Scientist: The target is isopentenyl-diphosphate Delta-isomerase 2 from Photorhabdus laumondii subsp. laumondii.

Target sequence: MDEILVLVDKHDNPIGSAGKADIHQKGMLHRAFSIFVFDNKGNLLLQKRAATKYHSAGLWTNSCCGHPRVGEALEAAAHRRLGEEMGFDCPLKKVSSFIYHAILPNNLIEYEYDHVFIGRFDKEPIINLDEVSDYKWVNLLKLRALINNAPDVYTVWFKKIINGLSYQDIEEWQRLI

Starting minibinder: SPDVEIEEGDDFPLGVIFEDEEGNDYLFFLPPDVSEEQFEAWLEEIREYLGDEEVLEEVRRRFRAKQ

Predicted starting complex, target first:
Amino acid sequence: MDEILVLVDKHDNPIGSAGKADIHQKGMLHRAFSIFVFDNKGNLLLQKRAATKYHSAGLWTNSCCGHPRVGEALEAAAHRRLGEEMGFDCPLKKVSSFIYHAILPNNLIEYEYDHVFIGRFDKEPIINLDEVSDYKWVNLLKLRALINNAPDVYTVWFKKIINGLSYQDIEEWQRLI
Amino acid sequence: SPDVEIEEGDDFPLGVIFEDEEGNDYLFFLPPDVSEEQFEAWLEEIREYLGDEEVLEEVRRRFRAKQ
Repeated sequence: MDEILVLVDKHDNPIGSAGKADIHQKGMLHRAFSIFVFDNKGNLLLQKRAATKYHSAGLWTNSCCGHPRVGEALEAAAHRRLGEEMGFDCPLKKVSSFIYHAILPNNLIEYEYDHVFIGRFDKEPIINLDEVSDYKWVNLLKLRALINNAPDVYTVWFKKIINGLSYQDIEEWQRLI
Repeated sequence: SPDVEIEEGDDFPLGVIFEDEEGNDYLFFLPPDVSEEQFEAWLEEIREYLGDEEVLEEVRRRFRAKQ
């Protein structure tokens, strides 16, 4: 049952593989992705993580996150997880990447080379209740105020990505999709 | 360098956000209630990417002030 993930160096060069449990126990840098999906009005699709998720359960976050598996192309993994979690697919464009490190409960460590994708979808998702407990479309320009008012209900990485976007970044993202 | 941000918040007492010379972004977060040993290991991981001892000492100073 343990997923085998791609280990990378700080330049995203593959350097091996390991089981998900070992990765989080030892804090190994591995490849990941985050997907941000917008409607035609520029609203961002958020998901609420299911209560059973490995970490950050029950928190609001971007549209989809995941990991490519060994032998799986990064873009294919992004499309696969979007379908599995949110019940739809759409064209995706990679726009940035970052390294994310956080200590989790029980002395576990998240350490990811995270690839950021954007997309557009104008219909309602059909969420997979095993992984996603709720969804909503949120006006991106109001999102920072919402986060500041109730920061404890959002994942750490989501808050940092949103608060780090300039208005120019937002305009460029909207132009690209 | 001025491209390093040291942040403090309720849900993460310390965060270190920086960009390396190659333009890669790094986001490091320390949760509440970590031991000094966990903090030092976390800070050592940051040091492998960020060779700025003045920044590292400022992060250490802020951690100690929160104890």

Colleague: All structures and outcomes here are model predictions, untested by experiment.

Scientist: What does the binder replacement D11E do?

Colleague: Predicted binding is essentially unchanged, so we keep the starting design. In a binder loop, D11 forms a salt bridge with the target's K159. The longer glutamate loses it and only grazes S56, L59 and V156. New contacts elsewhere, including a backbone hydrogen bond from binder F29 to target I103, may compensate.

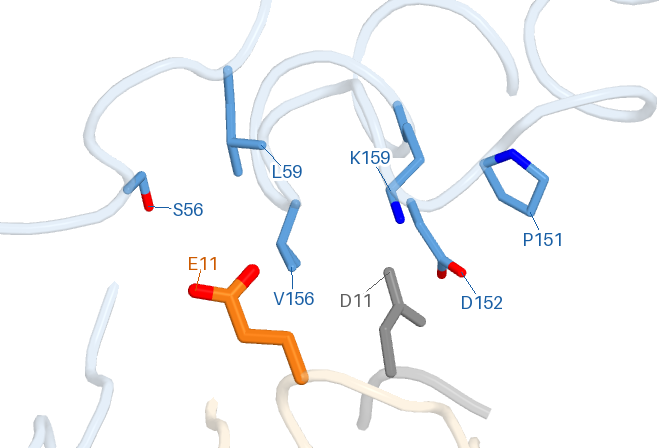
D11E near target S56, L59, V156 and K159, with the old side chain gray, the new one orange and target residues blue. Only one of the repeated predictions is pictured each time, with dashes for its possible hydrogen bonds; the text follows the consensus of the predictions, so the two can differ.

Scientist: And L30N/E45G?

Colleague: That is expected to hurt, and the complex has no reliable pose. L30, on the binder's third strand, only brushes target I103, while E45, in its first helix, rests against and hydrogen-bonds to target Y111. Glycine gives up that side chain and may loosen the helix, but either replacement could be responsible.

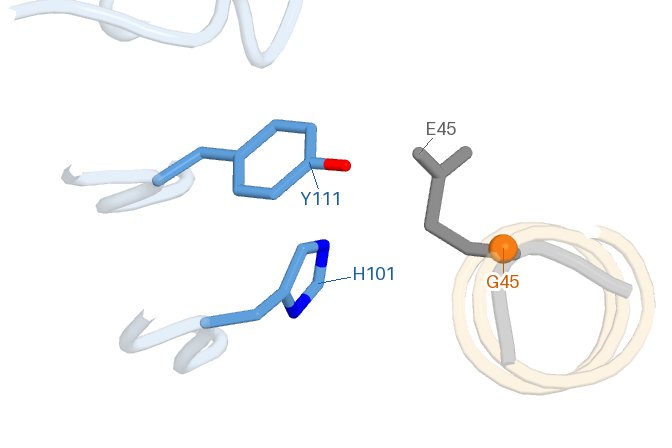
E45G with target H101 and Y111.

Scientist: What about E22T?

Colleague: It comes out level, and E22 stays. Threonine drops this loop's hydrogen bond to target H11, while binder N24 gains one to the backbone of target K10. The H11 bond seems dispensable.

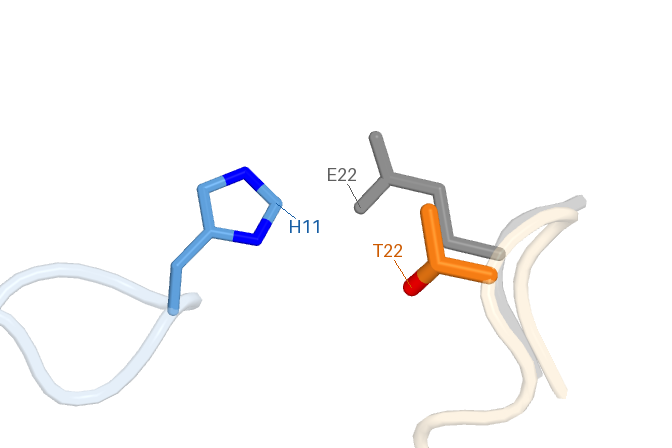
E22T with target H11.

Scientist: How does Y26F fare?

Colleague: Predicted binding is greatly reduced. Y26, on the third strand, lies against target I99. Phenylalanine removes only the hydroxyl, yet the binder can no longer be placed with confidence. The contacts don't explain so large a loss.

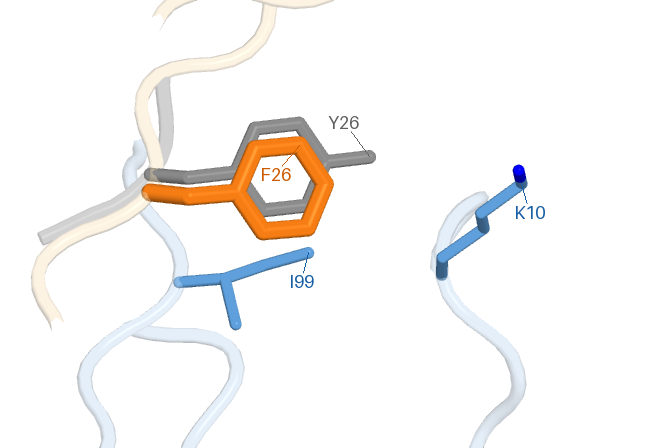
Y26F with target K10 and I99.

Scientist: And N24H/W42H?

Colleague: It comes out far behind in the prediction, with an uncertain pose. N24, on the third strand, skims target K10, H11 and Y113, and W42, in the first helix, leans on I103. A smaller, more polar histidine may cover that isoleucine poorly, though the replacements can't be separated.

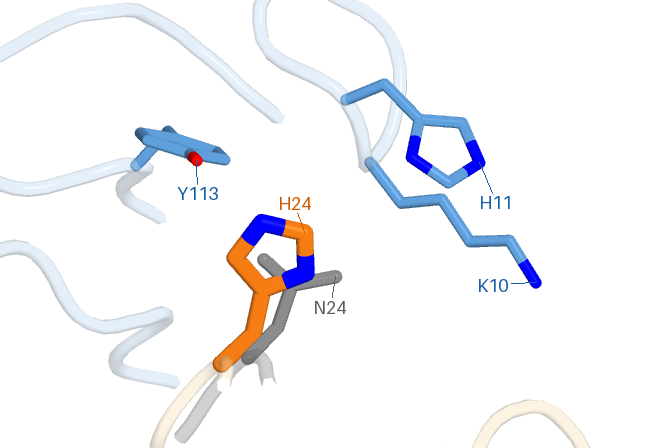
N24H with target K10, H11 and Y113.

Scientist: What happens with P31M/W42L?

Colleague: Predicted binding is reduced. Both the loop proline and the tryptophan originally touch target I103, and the variant finds no dependable pose. The replacements are nonpolar too, so shape or loop rigidity may matter here.

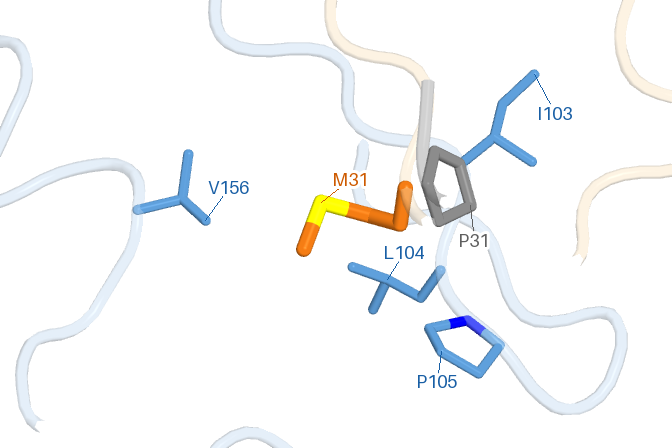
P31M with target I103, L104, P105 and V156.

Scientist: What about E48S?

Colleague: It comes out ahead in the prediction and becomes the running best. E48, in the first helix, has no lasting target contact, and serine just grazes K10. Binder W42 gains contact with target H101, while binder L27 loses Y100. Those shifts don't clearly explain the gain, though removing a charge from a very acidic binder might contribute.

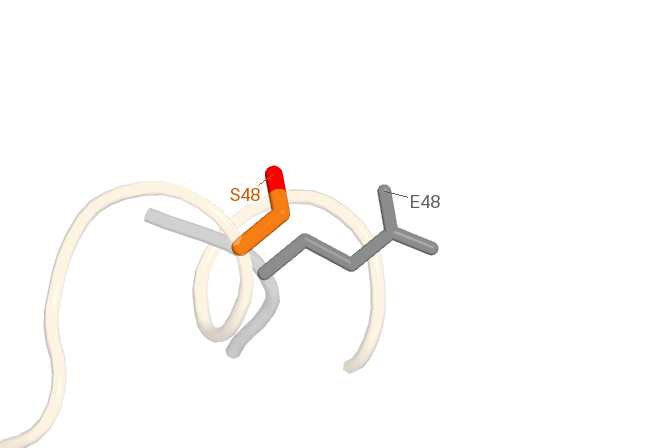
E48S, with no target residue close enough to be drawn.

Scientist: With S48 in place, what does F28R do?

Colleague: It is expected to hurt badly, so F28 stays. That third-strand ring sits against target H101, and with arginine the pose becomes unreliable. A flexible, charged chain probably substitutes poorly for a flat, nonpolar surface.

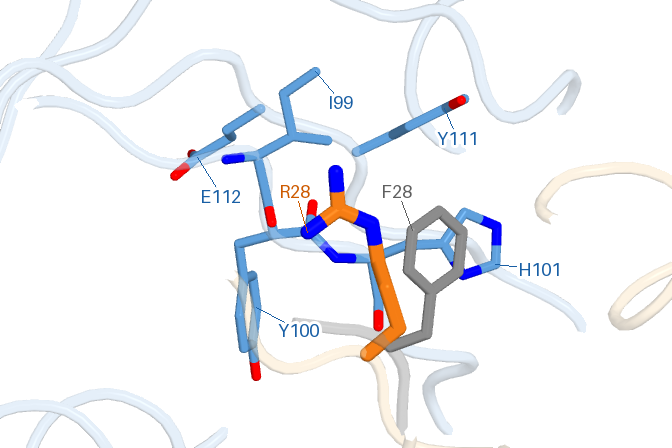
F28R laid onto the earlier design's pose, with target I99, Y100, H101 and Y111.

Scientist: And N24D/Y26F?

Colleague: The variant falls far behind in the prediction. F26 touches target I99 as tyrosine does, and the faint contacts at binder position 24 merely shift from S97 and Y113 to K10 and Y113. That explains little, but Y26F also fares poorly alone, so aspartate need not be the cause.

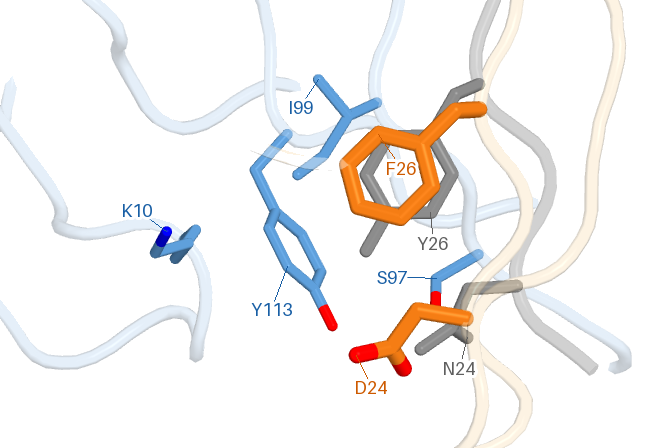
N24D/Y26F with target K10, S97, I99 and Y113.

Scientist: How about L27P/W42F?

Colleague: Predicted binding is sharply reduced, and no clear pose emerges. Binder L27 touches target F98 and makes backbone hydrogen bonds with I99 and H101, pairing the third strand with a target strand. Proline lacks the amide hydrogen that such pairing needs. Phenylalanine also shrinks the ring that meets H101 and I103, so both replacements may contribute.

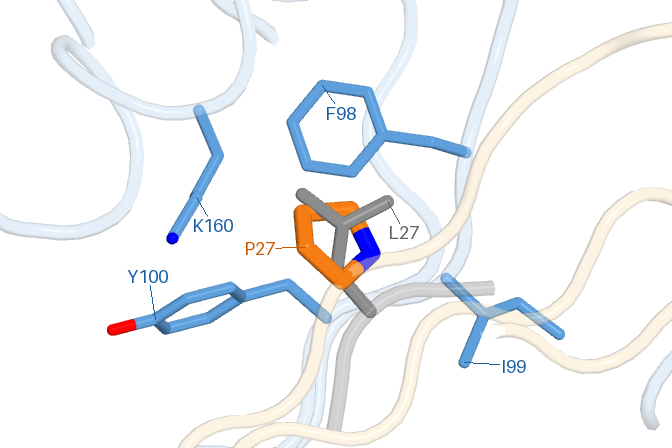
L27P laid onto the earlier design's pose, with target F98, I99, Y100 and K160.

Scientist: And D25R/L27E?

Colleague: This is expected to hurt a great deal. Both third-strand positions keep their backbone bonds, and both new side chains touch target F98. However, binder F29 loses target V156, and binder W42 loses H101. Charges beside an aromatic ring may be costly to shield from water, though neither replacement is isolated.

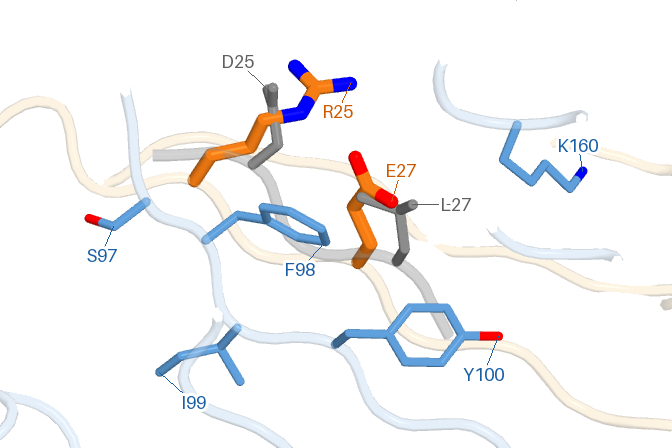
D25R/L27E with target F98, I99, Y100 and K160.

Scientist: What does L27M do?

Colleague: Predicted binding is improved, making this the running best. Methionine keeps the strand pairing and the F98 contact, and also reaches target K160, although binder W42 loses H101. A flexible, uncharged chain plausibly fits well between the ring and the lysine's hydrocarbon stem.

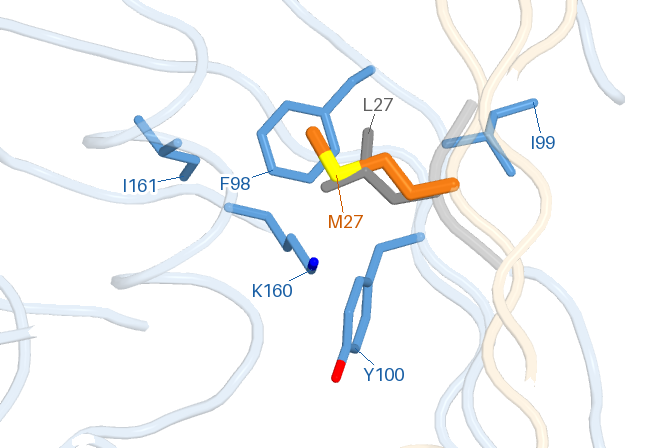
L27M with target F98, I99, Y100, K160 and I161.

Scientist: Building on that, what about Y26L/V34L?

Colleague: It comes out far behind in the prediction and is dropped. L26 still meets target I99, and L34 gives its loop a new contact with I103. Binder E22 also gains a hydrogen bond to target H11, as does binder N24 to S97 and Y113. The added contacts leave the loss unexplained.

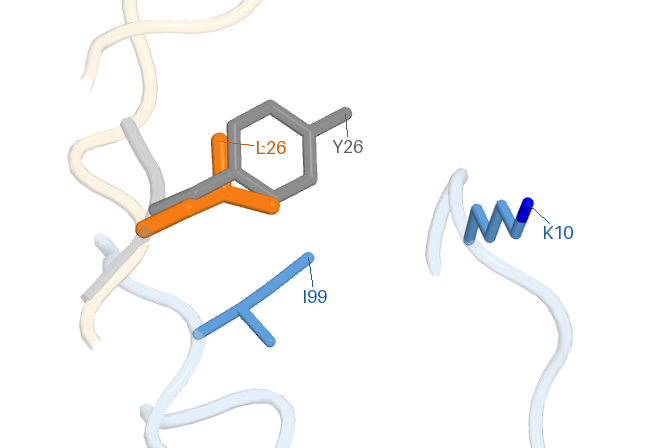
Y26L with target K10 and I99.

Scientist: And N24L/Y26I?

Colleague: That is expected to help, and it becomes the running best. N24 has no stable contact in the preceding best, whereas leucine nestles against target S97, F98, I99 and Y113. Isoleucine keeps the I99 contact, and binder S48 gains a hydrogen bond to K10. Leucine may cover a largely nonpolar patch, and beta-branched isoleucine suits a strand, but neither can take sole credit. Evidently position 26 can do without a hydroxyl in this combination.

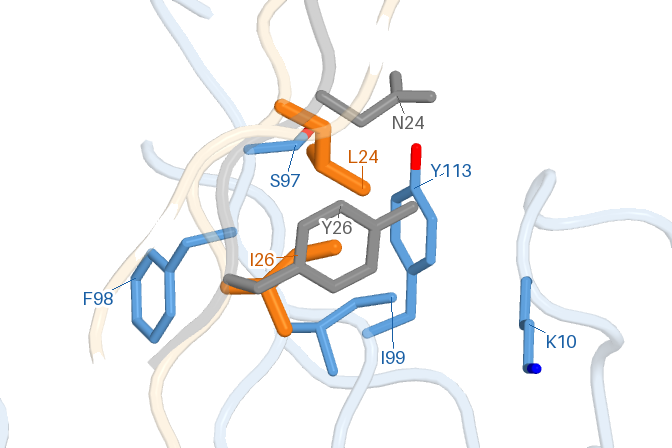
N24L/Y26I with target K10, S97, F98, I99 and Y113.

Scientist: What about F12Y/D25L?

Colleague: Predicted binding is about the same, so neither replacement is kept. In the binder's loop, tyrosine touches target A102 and V156 just as phenylalanine does. L25 retains the backbone bond to I99 and adds contact with F98, without an evident net benefit.

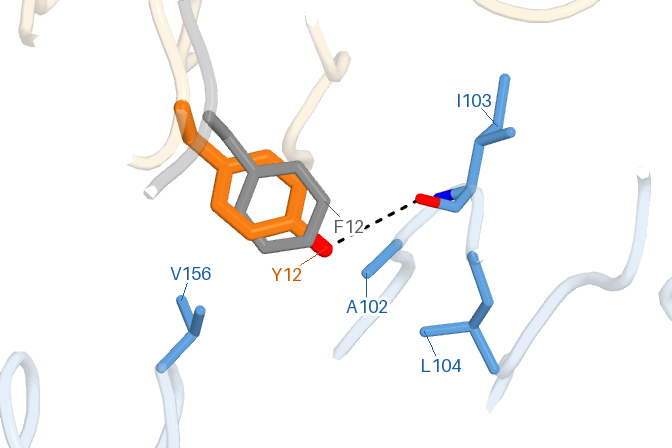
F12Y with target A102, I103, L104 and V156.

Scientist: Which design is best overall?

Colleague: The one carrying N24L/Y26I/L27M/E48S, which comes out far ahead of the start in the prediction, with a confidently modelled interface.

Final sequence: SPDVEIEEGDDFPLGVIFEDEEGLDIMFFLPPDVSEEQFEAWLEEIRSYLGDEEVLEEVRRRFRAKQ

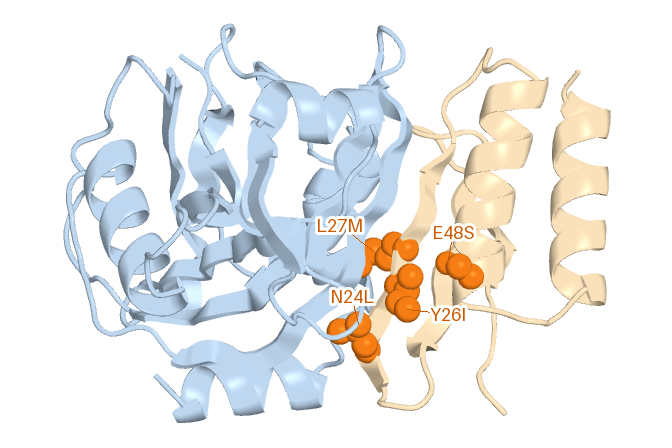
The final complex, with the target pale blue, the binder pale orange and side chains that differ from the start as orange spheres.

Scientist: So what does this target want from a binder?

Colleague: The predictions favor a strand whose backbone, at binder positions 25, 27 and 29, pairs with target I99, H101 and I103. Along it they favor nonpolar side chains: L24 together with I26 around target I99, M27 between F98 and K160, F28 against H101, and F29 against Y100, V156 and K160.

Around that strand, the best design keeps binder P31 and W42 on target I103, E45 and Y49 on Y111, and a small, polar S48 beside K10. Binder E7 and D11 form salt bridges with target K160 and K159, although the latter appears expendable.

The predictions argue against arginine at binder position 28 and phenylalanine at 26. More tentatively, since these come only in paired replacements, they disfavor proline or glutamate at 27, leucine at 26, glycine at 45 and smaller side chains at 42. Extra contacts alone do not assure better predicted binding.